Biochemist: The target is a NUDIX hydrolase from Actinomycetes, possibly one domain of it: MATPDFVRELRTQVGSQLLFLPGVTALVFDDRGRLLLNRRSDTGNWAVLGGIVEPGEQPADAAAREVLEETGVRVAVERLVAVLTSEEVNYPNGDLAQFLSVVFRCRAVSGEARVADDESLEVGWFALDALPKLSERSLAVIACAAGDGPAWFRAPLS

The starting design is an 83-residue minibinder: NEELVEELAEILLDLVEDEEHPDDQSLAIGFFDFFGVDLSSASSSEETYAILYNFVRDDLAGDPGKLETQVLIMRNVRRRARQ

Predicted structure:
Amino acid sequence: MATPDFVRELRTQVGSQLLFLPGVTALVFDDRGRLLLNRRSDTGNWAVLGGIVEPGEQPADAAAREVLEETGVRVAVERLVAVLTSEEVNYPNGDLAQFLSVVFRCRAVSGEARVADDESLEVGWFALDALPKLSERSLAVIACAAGDGPAWFRAPLS
Amino acid sequence: NEELVEELAEILLDLVEDEEHPDDQSLAIGFFDFFGVDLSSASSSEETYAILYNFVRDDLAGDPGKLETQVLIMRNVRRRARQ
């Protein structure tokens, strides 16, 4: 997914300074329990799917849209699994961002996973016991999707 | 399942203490930091294990699907670190 227009407009006005943006993460499972991952164009690393929520868009719609745009897979968004503030992201072009991230568990309902835009170098299904190298954040949100417990959030500082 | 709690805690200890694979050590430490688990107060492997064991018992063992999933994931992380 290319940078959303509203972010491009903000960047023309404020440059590379830190933007705090609404994000979604989509943990997409097939009927065999495999997880959909993409290898990101910007980092070269495997990661869970996600993107930016656009103005006027609900987070669950953003999750489904991002998965469809990046992979061609259509999903049912099943449950909220976590809400968190991400670490700051320093993009190669010098742009800084940080995300309020809403994390959903999703079920693949149709479509064949493929690279569907230029945000991914590869797309694939991975069994949970055969995941590629992932960041600690990706592993953590995957852990939040397991089981049937309530959505995770970090307890406030005491 | 107590066996899975002990196994996961041992895998996590192996990862946190693996100075020969600093990228995987950093990943494990960052994973616990995500969940608010502070390992910096531990002064020995025994204290670190106790913190990890209590985390696994208290946060994961009550949801067997979650515990089993984490064991699968972390077995794979450790296996990759050893390659």

Where do they meet?

Structural biologist: The structures and binding changes are all computed predictions for each variant, not measurements. The site centers on a target helix bearing Leu139, Ala140, Ala143 and Cys144. The binder's second helix lays Leu27, Phe31, Phe34 and Phe35 against it. Its fourth helix runs from there to the target loop around Asp129, while binder Asp63 reaches another target loop at Asp148.

Biochemist: What do Asp23Gln and Leu72Asn do to the starting binder?

Structural biologist: Together they are predicted to be deleterious, so the start remains the incumbent, our best design so far. Binder position 23 loses a faint contact with target Lys133, and Asn72 rests against target Asp129 as leucine did. The polar side chain may pack less well, but either change could be responsible.

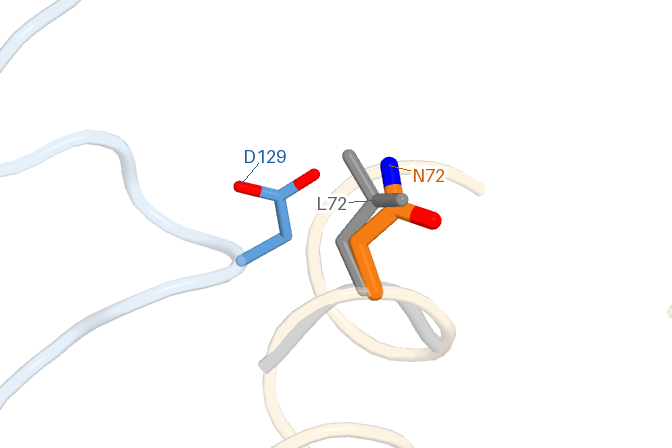
Leu72Asn beside target Asp129, with the old side chain gray, the new one orange and the target blue. The close-ups each come from a single predicted structure, whose polar contacts are dashed; the discussion ignores those that don't recur across predictions.

Biochemist: What about Thr69Ala, in the fourth helix?

Structural biologist: It is predicted to be strongly beneficial and gives a new incumbent. Threonine lay against target Ala146, whereas alanine meets Ala143. Binder Lys66 now reaches target Ala143 and Cys144, and binder Asp63 adds a hydrogen bond to the target's Gly149 backbone, though binder Phe31 leaves target Leu139. A smaller side chain probably lets the helix settle against this alanine-rich surface.

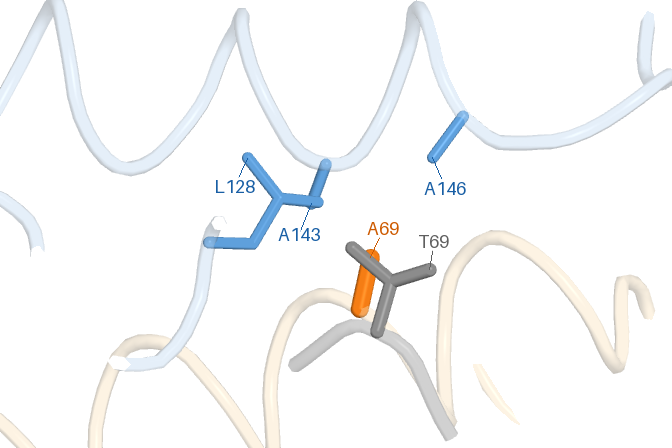
Thr69Ala with target Leu128, Ala143 and Ala146.

Biochemist: With Ala69 in place, how does Asn76Leu fare?

Structural biologist: The prediction is deleterious, so asparagine stays. From the fourth helix, it contacts target Asp129 and Ala130 and hydrogen-bonds to the Leu131 backbone. Leucine touches all three but cannot make that bond. That may be the cost, even though binder Arg80 picks up a bond to the same residue.

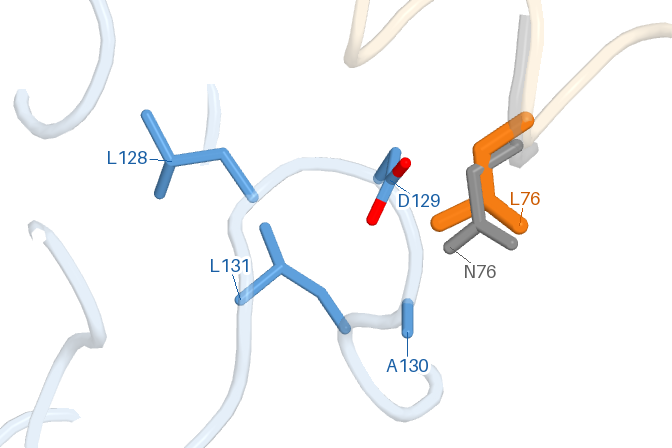
Asn76Leu beside target Leu128, Asp129, Ala130 and Leu131.

Biochemist: And Leu27Val with Asn76Arg?

Structural biologist: That pair is predicted to be strongly deleterious and is dropped. Binder Leu27 sat against target Glu136 and Leu139, which the shorter valine hardly reaches. Arg76 keeps the asparagine's contacts, including the hydrogen bond. This suggests a packing loss at position 27, although the round does not separate the changes.

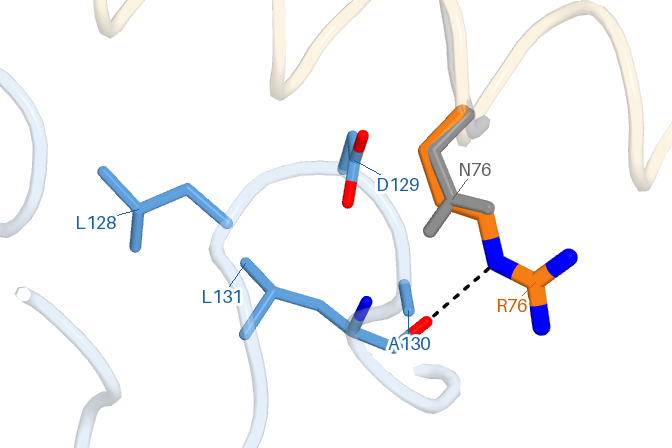
Asn76Arg with target Leu128, Asp129, Ala130 and Leu131.

Biochemist: What happens with Met74Val and Val77Leu, both in the fourth helix?

Structural biologist: They are predicted to be strongly deleterious, and the incumbent stands. Both original residues graze target Leu139. Afterwards, binder Leu77 presses against it, Val74 has no stable contact, and binder Ala69 loses target Ala143. Redistributing the bulk may unseat the helix.

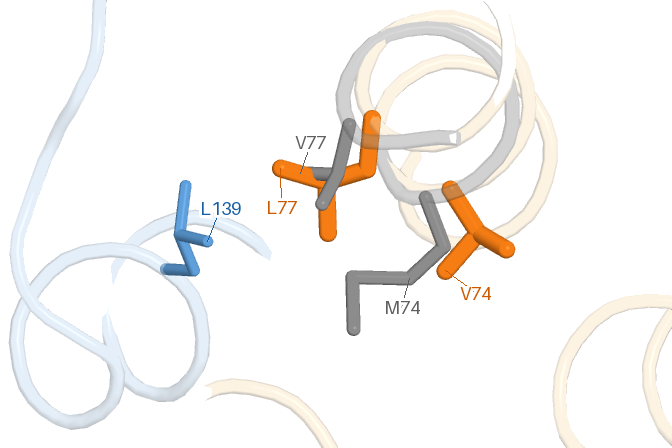
Val77Leu and Met74Val near target Leu139.

Biochemist: How about Asp63His with Val77Lys?

Structural biologist: A strongly deleterious effect is predicted, so neither is kept. Binder Asp63, in a loop, touches target Gly147 and hydrogen-bonds to the backbone of Asp148 and Gly149, whereas histidine only brushes that loop. Binder Lys77 gains packing against target Leu139 and a bond to the Leu134 backbone, but brings a charge beside a hydrophobic residue. Either that charge or the lost bonds could matter.

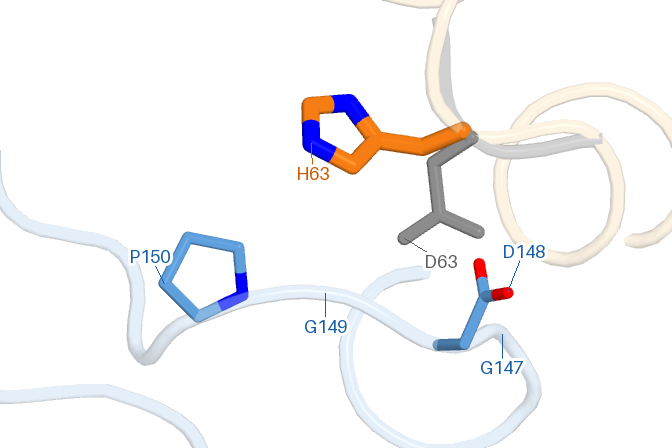
Asp63His beside target Gly147, Asp148, Gly149 and Pro150.

Biochemist: And two serines, Asp33Ser and Val77Ser?

Structural biologist: These are predicted to be deleterious and are left behind. Binder position 33, in the second helix, keeps its backbone hydrogen bond to target Arg154, and position 77 still skims target Leu139. The contacts do not explain the decline.

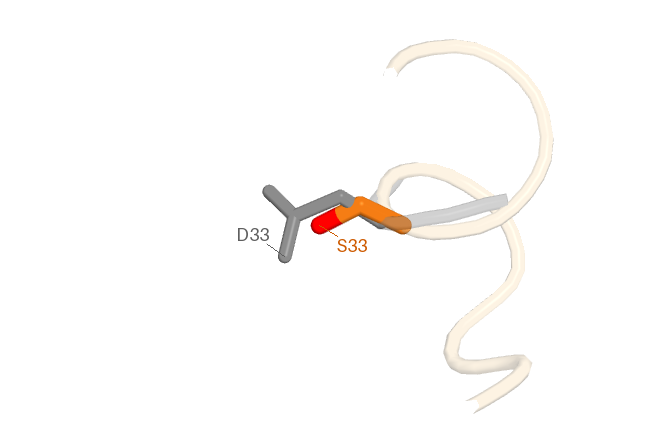
Asp33Ser, with no target residue close enough to draw.

Biochemist: What does Gly36Lys do, in the loop after the second helix?

Structural biologist: It is predicted to be neutral, so glycine remains. Glycine scarcely meets target Arg154, while lysine lies along Arg154 and Leu157 and hydrogen-bonds to the target backbone at Ala155 and Pro156. Binder Phe34, however, loses target Ala140. That loss, or the cost of ordering a flexible side chain, may cancel the gains.

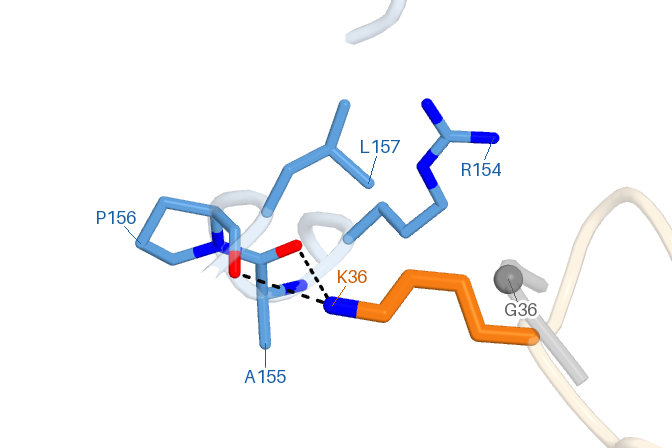
Gly36Lys with target Arg154, Ala155, Pro156 and Leu157.

Biochemist: How do Phe32Leu and Glu68Arg compare with the incumbent?

Structural biologist: They are predicted to be beneficial, and both join Ala69 in the new incumbent. These positions, in the binder's second and fourth helices, make no lasting target contact before or after. The effect may be indirect, and neither change can be credited alone.

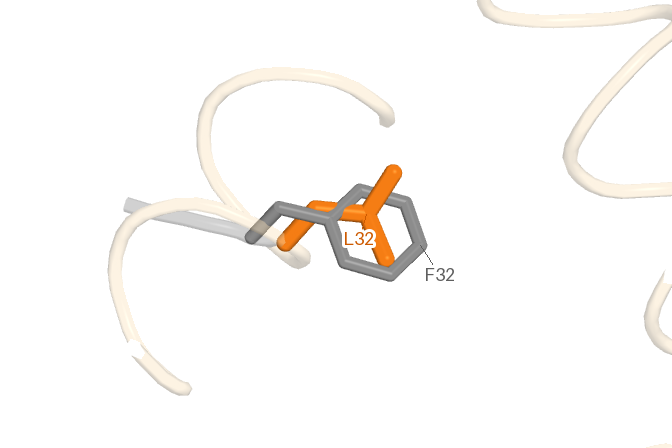
Phe32Leu, with no target residue near enough to show.

Biochemist: From there, what about Lys66Met and Asn76Phe?

Structural biologist: This round is predicted to be strongly deleterious, and both are discarded. Binder Lys66 spans target Ala143 and Cys144, but methionine keeps only Cys144. Binder Phe76 cannot hydrogen-bond to target Leu131. Binder Ala69 also loses target Ala143, and binder Gln70 its bond to the target's Leu139 backbone, suggesting a disturbance along the fourth helix.

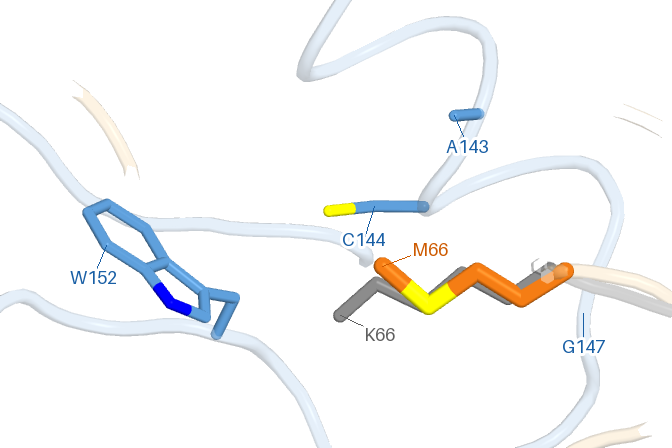
Lys66Met among target Ala143, Cys144, Gly147 and Trp152.

Biochemist: And Leu72Arg on its own?

Structural biologist: The prediction is neutral, so leucine stays. It contacts target Leu128 and Asp129, while arginine gives up Leu128 and forms a salt bridge with Asp129. The charge pair plausibly just repays the lost hydrophobic contact.

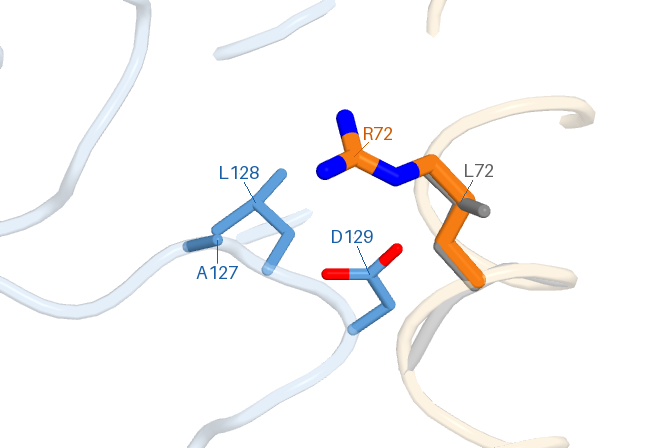
Leu72Arg beside target Ala127, Leu128 and Asp129.

Biochemist: What comes of Val56Ala with Gln70Ser?

Structural biologist: The pair is predicted to be beneficial and enters the incumbent. Binder position 56, in the third helix, has no consistent target contact either way. Ser70 gives up glutamine's bond to the target's Leu139 backbone and only grazes Ala143. Binder Ala69 loses target Ala143 too, but binder Phe31, Phe34 and Phe35 gain target Ala143, Val141 and Cys144, respectively. Trimming bulk may let the rings seat more closely, though which change does so is unresolved.

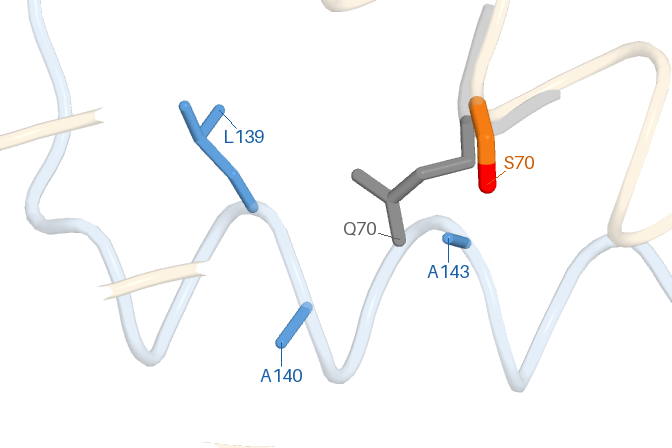
Gln70Ser with target Leu139, Ala140 and Ala143.

Biochemist: How does Lys66Ile do on that background?

Structural biologist: It is predicted to be neutral and is not adopted. Isoleucine covers target Ala143 and Cys144 just as lysine does, which suggests that lysine's hydrocarbon stretch matters more here than its charge.

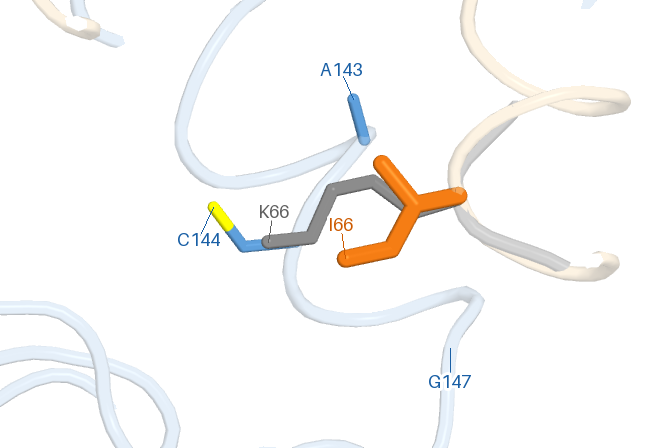
Lys66Ile beside target Ala143, Cys144 and Gly147.

Biochemist: What about Phe31Trp with Asp63His?

Structural biologist: Their combined effect is predicted to be neutral, leaving the incumbent unchanged. Binder Trp31 keeps target Leu139 and Ala140 but loses Ala143. Of the aspartate's contacts, binder His63 retains only the bond to the target's Asp148 backbone. The changes could offset each other, but histidine appears tolerable here, so it cannot simply be blamed for the earlier result with Val77Lys.

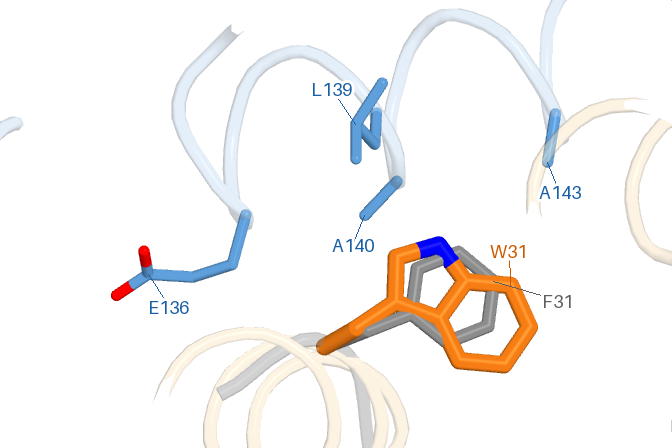
Phe31Trp with target Glu136, Leu139, Ala140 and Ala143.

Biochemist: And Phe31Arg with Arg79Lys?

Structural biologist: They are predicted to be deleterious, and neither is carried forward. Binder Arg31 still meets target Leu139 and Ala140 but loses Ala143, and binder Phe34 loses target Val141. In the fourth helix, Lys79 lacks arginine's hydrogen bond to the target's Asp129 backbone. Both the missing bond and a charge on a nonpolar patch are plausible costs.

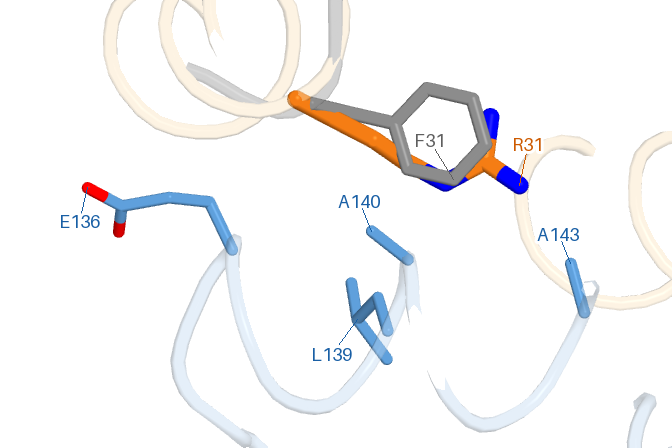
Phe31Arg with target Glu136, Leu139, Ala140 and Ala143.

Biochemist: Which design ranks highest overall?

Structural biologist: The one carrying Phe32Leu, Val56Ala, Glu68Arg, Thr69Ala and Gln70Ser. It is predicted to bind far better than the start, with a confidently modelled interface. Its sequence is: NEELVEELAEILLDLVEDEEHPDDQSLAIGFLDFFGVDLSSASSSEETYAILYNFARDDLAGDPGKLRASVLIMRNVRRRARQ

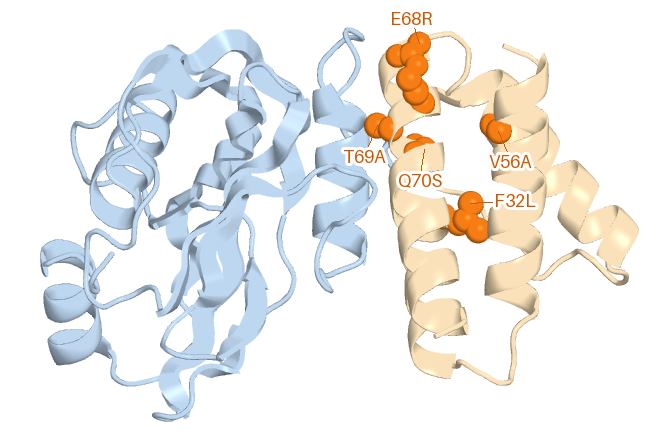
The final complex, with the target pale blue, the binder pale orange and side chains that differ from the start as orange spheres.

Biochemist: So what does this target want from a binder?

Structural biologist: The predictions favor a hydrophobic face, made of binder Leu27, Phe31, Phe34 and Phe35, covering the target helix from Glu136 to Cys144 and nearby Leu84 and Trp152. Beside it, they favor small binder residues: alanine at 69, the one gain traced to a single change, and serine at 70, seen only with Ala56. Binder position 66 seems to need enough hydrocarbon to span target Ala143 and Cys144, while 72 accepts leucine or arginine.

At the edges, they favor polar side chains that bond to the target's loop backbones: binder Asp63 to target Asp148 and Gly149, binder Asn76 and Arg80 to target Leu131, and binder Arg79 to target Asp129.

They disfavor hydrophobic replacements for binder Asn76. Shortening Leu27, putting arginine at 31 and replacing Val77 also look risky, though that evidence comes only from paired changes. An added salt bridge or hydrogen bond need not improve predicted binding, particularly when existing packing is lost along the way.